Redesigning a minibinder against an immunity protein 35 domain

A tyrosine sits on a loop between helical stretches of the target, offering a broad aromatic face at one side of the binding site. The target is an immunity protein 35 domain-containing protein from Actinomycetes, and its partner is a 70-residue minibinder with three helices.

Target sequence: MKRAELFSAVAHEMKGLGFKRRKSNYEYVLDLGPGFEGWCSFADATKGEKTALWVATFVGVRSAEIENRILAWCGDVVPGWDGRFYVPTVSMNVGYLAPESQWREHRIDLAAHSVEDAIRPNLSDVTDIALDFLREHASYAGLAAAMKLDRGQLTERTMERLPIALALQGDMEGAHRELAPMRRQVDEAAYLAPRYLRYLQGFETEFPLERLREE

Starting binder: MAKKKKKEIEILLEMLDMMAEDAERIGNEEAMKKYEKLIKEYEKILEDAEDGDVESDLKYALRHLRHIVF

This is the structural model for those sequences.
């Protein structure tokens, strides 16, 4: 079988699950209600095998309110980030959501004849794992909970996203507490300090932590 | 074509290396090890791409690295 036949079948099955394809055969989005979008991605590689395709399945939830703020604050100081990439707010390989809690991918033998059988493991990961994750985390509280899972998500992504999720829930004190790691990296002139300075300027302007005293 | 993707991957891996150095400097050993493991994994994918489908394997690395960095 050919790679194109596999991903054409994946597209057909994902459409039946309610997803819309985004710009490629590899990314699929699902409307989860106002402000939240589900995302699944299939990443494939041959890994030096001419007759095989290794396919990993990712799941994520995007908050436009969170991601648009980060892009607006930081985008012009991050090379190559112009808002054209789809960036899920939280994302992970589906294997981290399974009991074994580790990276999962499936080897497809391209010499096999059944396209349906070949893609079934990855599609089962969507139906058995990913859909529940999407439905459970389509809220700011859900996103905050997913970020605390720390299963395949980098700490730096959480540093930028958790404070906004908390602020949008009205927890300003909690949101500002979660800025502490980023403030330390700015103070220590970390590699990402220019990005974090822009973030802090934007965040504190929009979500100030102010105690007002009567005059 | 593949040259552009390989160059972008190298830039993203360089960013991860700098993040690993910062993590080490501030004593965040867990983050440092996570970044070093990712760098090693994607360097292996780039190496193996020479024997497989170069375009597909480079797309794989790019998509994952972009979601890590952005």
């Amino acid at each position: 079988m050919k790679r194109a036949e596999l991903f054409s079948a994946v597209a057909h099955e994902m459409k039946g699950l309610g997803f819309k394809r985004r710009k490629s055969n590899y990314e699929y989005v699902l409307d989860l209600g106002p402000g939240f979008e589900g995302w699944c991605s299939f990443a494939d590689a041959t890994k030096g095998e001419k007759t095989a395709l290794w396919v990993a399945t990712f799941v994520g939830v995007r908050s436009a309110e969170i991601e648009n703020r980060i892009l607006a604050w930081c985008g012009d100081v991050v090379p190559g980030w112009d808002g054209r990439f789809y960036v899920p707010t939280v994302s992970m390989n589906v294997g981290y959501l399974a009991p074994e809690s580790q990276w999962r991918e499936h080897r497809i033998d391209l010499a096999a004849h059944s396209v349906e059988d070949a893609i079934r493991p990855n599609l089962s990961d969507v139906t058995d794992i990913a859909l529940d994750f999407l439905r459970e985390h389509a809220s700011y509280a859900g996103l905050a909970a997913a970020m605390k899972l720390d299963r395949g998500q980098l700490t730096e992504r959480t540093m930028e996203r958790l404070p906004i999720a908390l602020a949008l829930q009205g927890d300003m004190e909690g949101a500002h507490r979660e800025l502490a790691p980023m403030r330390r990296q700015v103070d220590e002139a970390a590699y990402l300090a220019p990005r974090y300075l822009r973030y802090l300027q934007g965040f504190e302007t929009e979500f100030p932590l102010e105690r007002l005293r009567e005059e | 074509m593949a040259k552009k993707k390989k160059k972008e991957i190298e830039i993203l891996l360089e960013m991860l290396d700098m993040m690993a150095e910062d993590a080490e400097r501030i004593g965040n050993e867990e983050a440092m090890k996570k970044y070093e493991k990712l760098i090693k994994e994607y360097e292996k994918i780039l190496e193996d791409a020479e024997d497989g489908d170069v375009e597909s394997d480079l797309k794989y690395a790019l998509r994952h690295l972009r979601h890590i960095v952005f």

That tyrosine is Y191, and the binder's first helix lies against it. The second helix passes the target's L154 and E156, while the third crosses its strands and neighboring loops. Each round makes swaps in the parent sequence, meaning the best design so far. All structures and outcomes here are computed rather than measured, and real binding may differ.

Round 1 tries N28R in the loop after the binder's first helix, where the asparagine has no consistent target contact. The binder carrying it is predicted to underperform the parent sequence. No reliable bound arrangement emerges, leaving the cause unclear, and the swap is dropped.

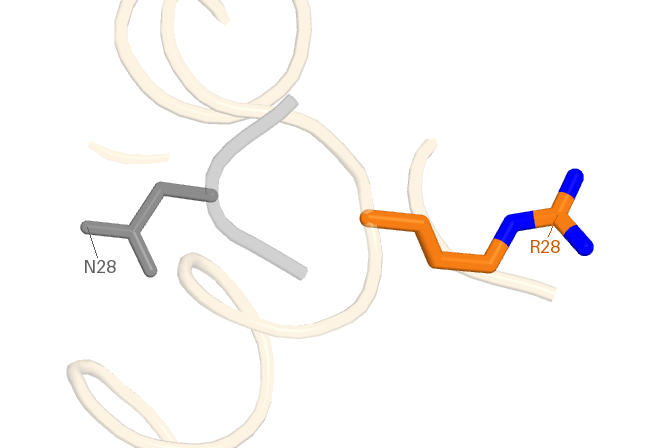
N28R laid onto the parent's pose, with old side chains gray, new ones orange and target residues blue, though none is near enough to draw here. Each close-up shows one of several predicted models, with close polar atoms joined by dashes; only those that persist from model to model count as bonds in the text.

Round 2 makes I68A in the third helix, where the isoleucine rests against the target's L154. Predicted binding improves greatly. Alanine only grazes L154, but the binder's M19 gains the target's Y191 and its D22 engages the target's A189 and A190, while some contacts with the target's A45 and T46 fade. Removing a bulky, branched side chain probably lets the first helix settle closer. I68A is kept.

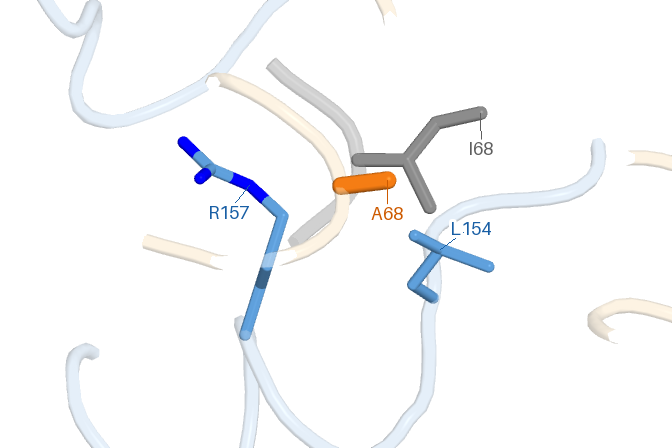
I68A with the target's L154 and R157.

Round 3 tries I26L in the first helix, where the isoleucine leans on the target's Q185. Following this swap, the binder is expected to bind far less tightly. Its placement becomes uncertain, and contacts do not explain why such a conservative change costs so much. It is discarded.

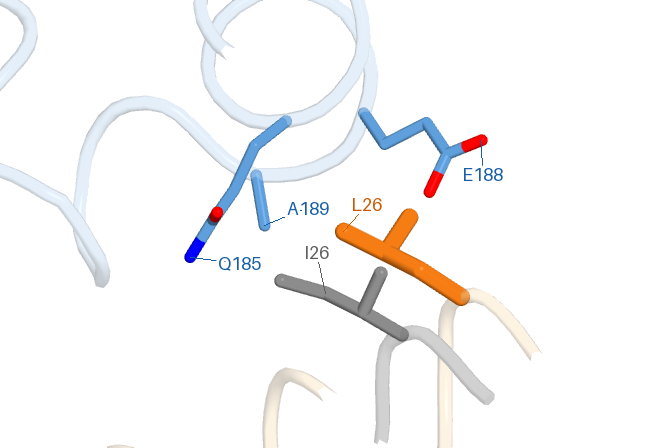
I26L with the target's Q185, E188 and A189.

Round 4 combines I26T+D48L+A68P. The binder's I26 touches the target's Q185, its D48 in the second helix has no regular partner, and its A68 brushes the target's L154. This variant is predicted to fall far short of the parent sequence, with no dependable pose. Proline may disrupt the third helix, but no single swap can be blamed, and none is kept.

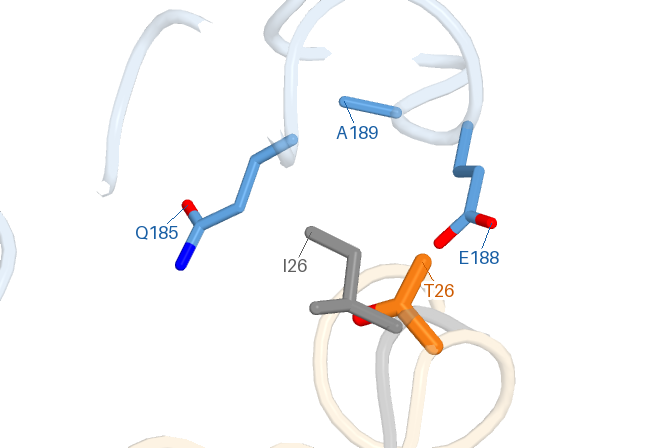
I26T laid onto the parent's pose, with the target's Q185, E188 and A189.

Round 5 tests D22I in the first helix. The aspartate nestles against the target's A189, A190 and Y191 and hydrogen bonds to the backbone from A190 to L192. Modelled binding suffers badly, and no convincing complex forms. Isoleucine cannot accept hydrogen bonds through its side chain, so it likely leaves that backbone unsatisfied. D22 stays.

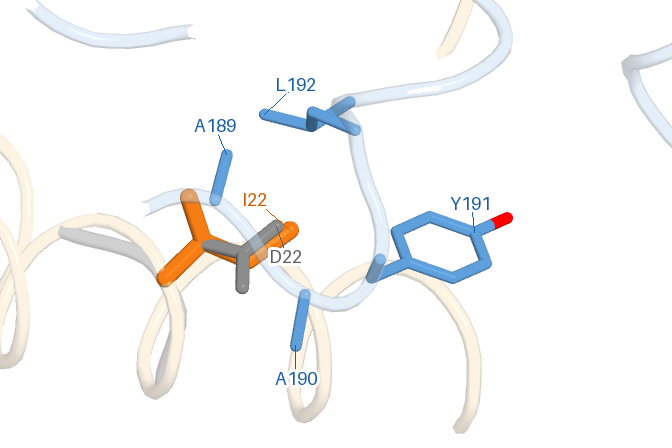
D22I laid onto the parent's pose, with the target's A189, A190, Y191 and L192.

Round 6 brings L38K+R66S+F70R. In the second helix, L38 grazes the target's L154, and in the third, R66 lies on the target's F85. The binder's terminal F70 sits among the target's V78, G80, W81 and F85, its backbone bonding to R161 and R195. After these swaps, expected binding is far weaker and the pose is unresolved. Putting a charge into that hydrophobic patch is a plausible cause, though it is not tested alone. All three are dropped.

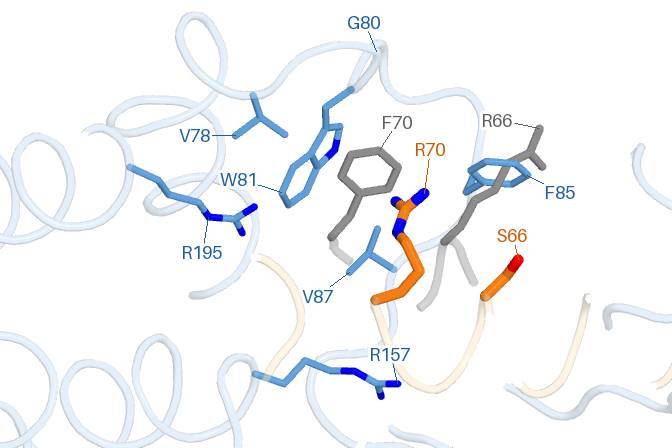
F70R and R66S with target residues including V78, G80, W81 and F85.

Round 7 tries H67Y in the third helix. The histidine contacts the target's W39 and P88 and hydrogen bonds to its Y86 backbone, while its own backbone bonds to the target's R157. The tyrosine variant is predicted to underperform the parent sequence by a wide margin. There is no trustworthy pose to explain this, and the histidine remains.

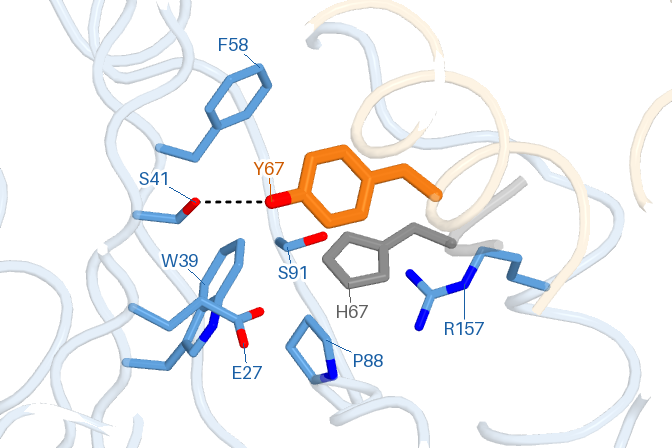
H67Y with target residues including E27, W39, P88 and R157.

Round 8 makes S56I early in the third helix, where the serine hydrogen bonds to the target's R3 and D44. Computed binding improves. Isoleucine gives up those bonds and covers the target's R3, D44, A45 and T46, while the binder's D51, D53 and D57 gain contacts with the target's loop at T46 and G48. Broader packing seems to outweigh the small polar bonds here. S56I joins the parent sequence.

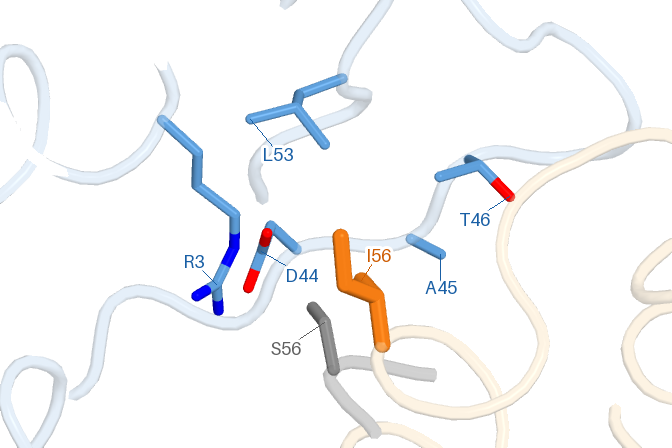
S56I with the target's R3, D44, A45, T46 and L53.

Round 9 applies H67Y to this new parent, whose histidine still touches the target's W39, P88 and Y86 backbone. With the swap, the binder is expected to bind less tightly. Tyrosine retains W39 and P88 and trades the Y86 bond for one to the target's E27. Meanwhile, the binder's M15 and M18 leave the target's Y191, and its M19 leaves L192. In this background the larger ring may shift the binder at the first helix's expense. It is not kept.

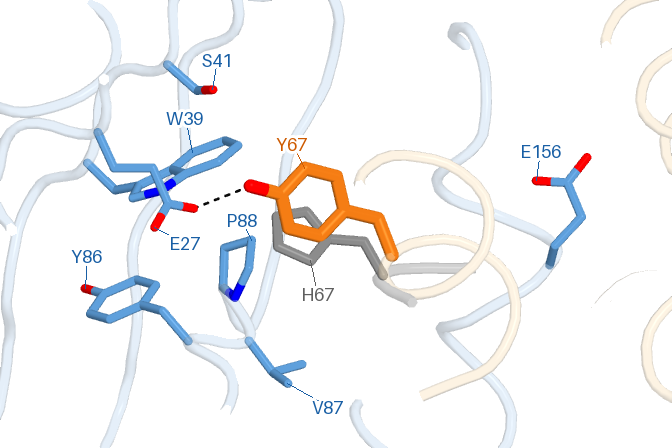
H67Y with target residues including E27, W39, Y86 and P88.

Round 10 combines N28R+A31D+H67Y. Neither loop residue N28 nor A31 in the second helix has a lasting target contact, and H67 sits against the target's W39, P88 and Y86 as before. This binder is predicted to outperform the parent sequence. R28 forms a salt bridge with the target's E156, D31 hydrogen bonds to its T155, and Y67 bonds to its E27. The binder's K34 and Y35 also gain bonds to the target's backbone at R151 and T155.

N28R and H67Y each fared worse alone, and A31D is never isolated, so the credit belongs to the combination. The added polar bonds may steady the binder enough to accommodate tyrosine. All three are carried forward.

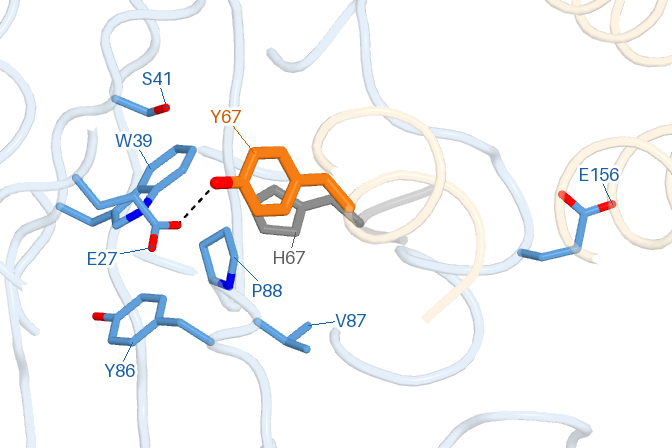
H67Y with target residues including E27, W39, P88 and E156.

Round 11 tests K34V in the second helix, where the lysine hydrogen bonds to the target's backbone at R151 and Q153. Predicted binding suffers sharply. Valine touches the target's L154 instead, and the binder's M15, M18 and M19 all lose the target's Y191. A long side chain that donates hydrogen bonds probably helps position both helices. K34 stays.

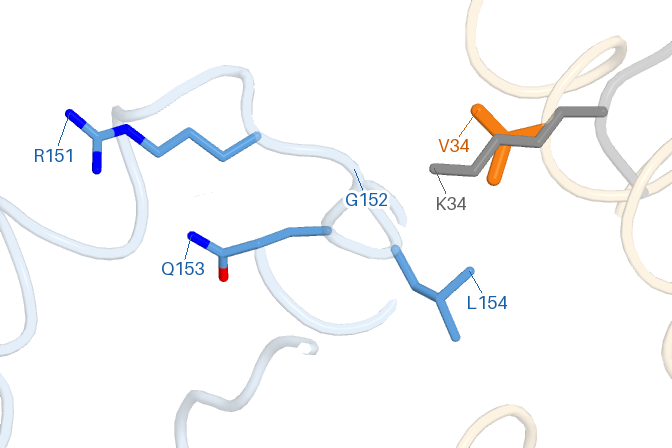
K34V with the target's R151, G152, Q153 and L154.

Round 12 brings I9L+E30K+V69I, with a swap in each helix. I9 and E30 have no persistent target contacts, while the backbone of V69 bonds to the target's R195. Following these swaps, the binder is expected to bind about as tightly as the parent sequence. L9 and K30 remain unengaged and I69 only skims R195, so the new side chains seem to add little. The parent sequence stands.

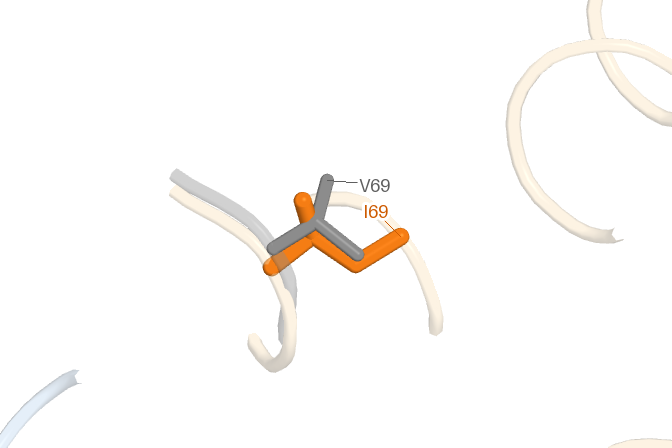
V69I, with no target residue near enough to draw.

Round 13 tries E29I in the second helix, where the glutamate has no regular target partner. The variant is predicted to match the parent sequence. Isoleucine finds no partner either, and added hydrophobicity presumably gains nothing without a surface to cover. It is not adopted.

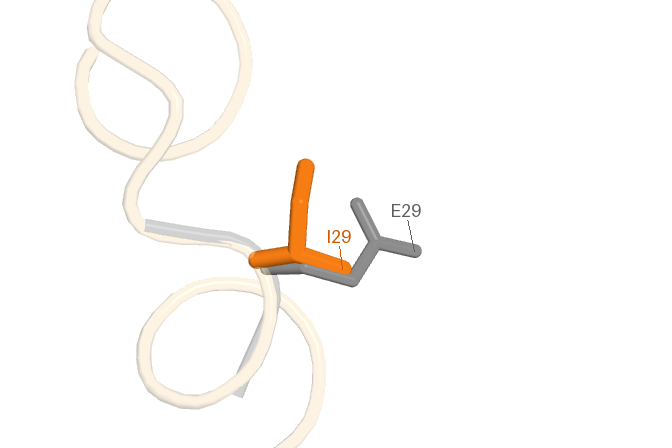
E29I, with no target residue within drawing range.

Round 14 returns to I26L, with the isoleucine now against the target's Q185, E188 and A189. Modelled binding is essentially unaffected. Leucine keeps Q185 and E188 but loses A189, and the binder's R25 gains a bond to the target's E188 backbone. The contrast with round 3 suggests that a better anchored binder can absorb this change of shape. I26 is retained.

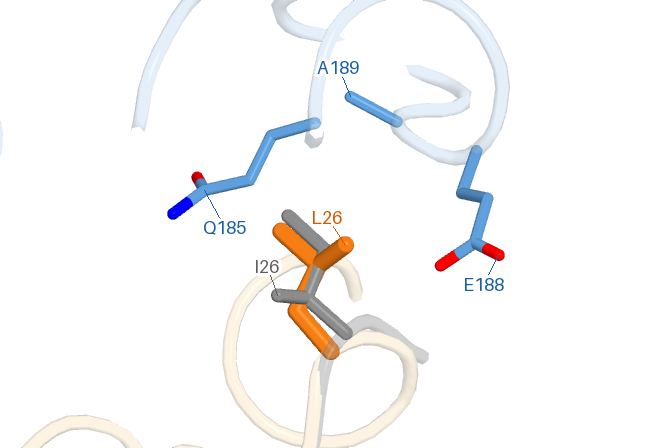
I26L with the target's Q185, E188 and A189.

Round 15 combines I26E+R28Y+E50R. The binder's I26 covers the target's Q185, E188 and A189, its R28 pairs with the target's E156, and its E50 in the second helix brushes the target's K50. After these swaps, expected binding is far weaker. E26 lies near the target's like-charged E188, Y28 exchanges the salt bridge for a hydrogen bond to the target's R184, and R50 finds no steady partner. The first-helix methionines also lose the target's Y191. Repulsion and the missing salt bridge may both contribute, and none of the swaps is kept.

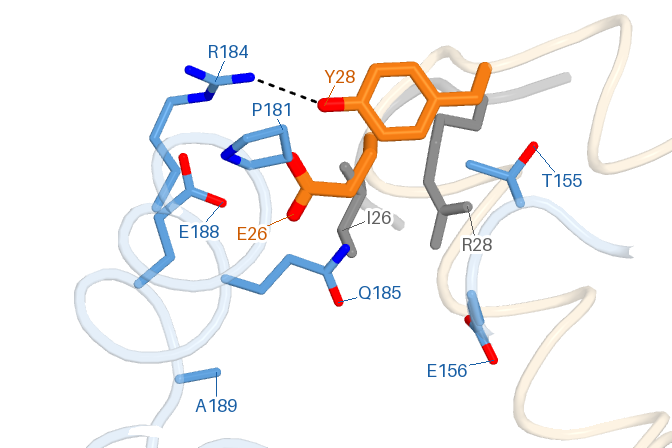
I26E and R28Y with target residues including E156, R184, Q185 and E188.

Round 16 tests E30K alone, at a second-helix position without consistent target contact. The binder carrying it is predicted to perform much like the parent sequence. Lysine stays unengaged, suggesting that charge matters little here, although the binder's K34 loses its bond to the target's R151. The swap is set aside.

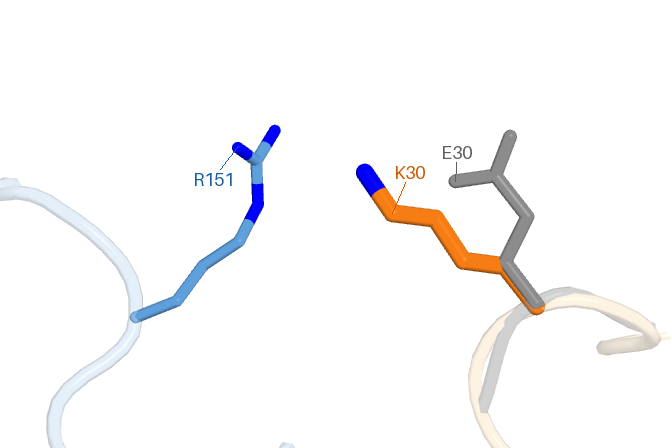
E30K with the target's R151.

Round 17 tries K37G, also in the second helix and also free of lasting target contact. Computed binding is about unchanged. Glycine touches nothing on the target, and its tendency to loosen helices has no evident cost in this prediction. The parent sequence is retained.

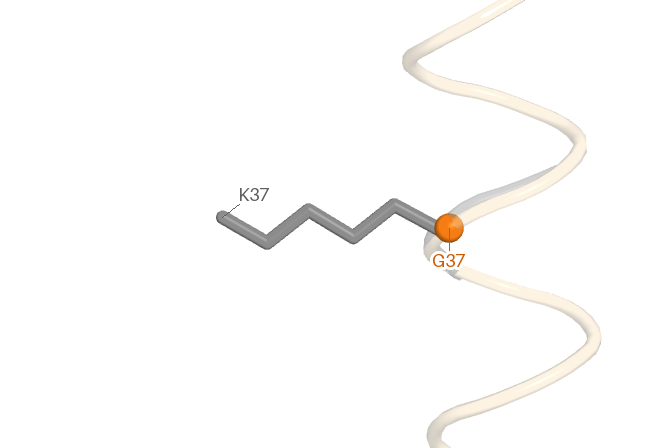
K37G, with no target residue close enough to draw.

The best design is the one from round 10, carrying N28R+A31D+S56I+H67Y+I68A. It is predicted to bind far better than the starting binder, with a confidently modelled interface.

Final binder: MAKKKKKEIEILLEMLDMMAEDAERIGREEDMKKYEKLIKEYEKILEDAEDGDVEIDLKYALRHLRYAVF

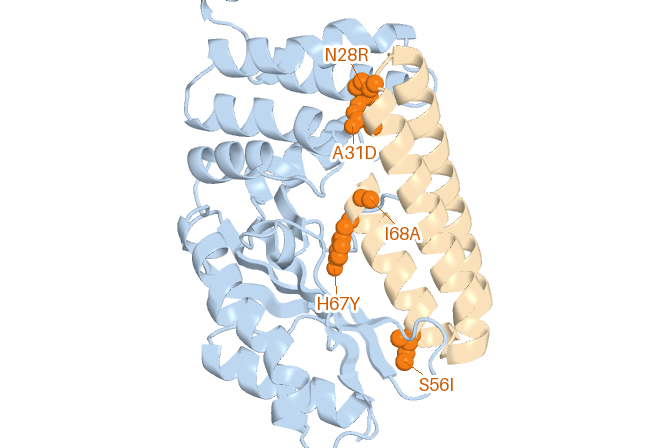
The final complex, with the target pale blue, the binder pale orange and the side chains that differ from the start as orange spheres.

For this target, the predictions favor a first helix seated on the target's Y191 loop. That means methionines at binder positions 15, 18 and 19, aspartate at 22 to bond to the loop's backbone, and isoleucine or, in the improved background, leucine at 26. Along the target's stretch from R151 to E156, they favor the binder's K34 and Y35 as hydrogen bonders, with R28 and D31 adopted together with Y67.

On the binder's third helix, the predictions favor isoleucine at 56 and a small alanine at 68, with terminal F70 remaining among the target's V78, W81 and F85. They argue against aliphatic replacements at binder positions 22 and 34, and against tyrosine at 67 without its companion swaps. Less certainly, since these come from combined swaps, they discourage an acid at 26, proline at 68 and a charge at 70. The swaps tried at binder positions 9, 29, 30, 37 and 69 make little predicted difference.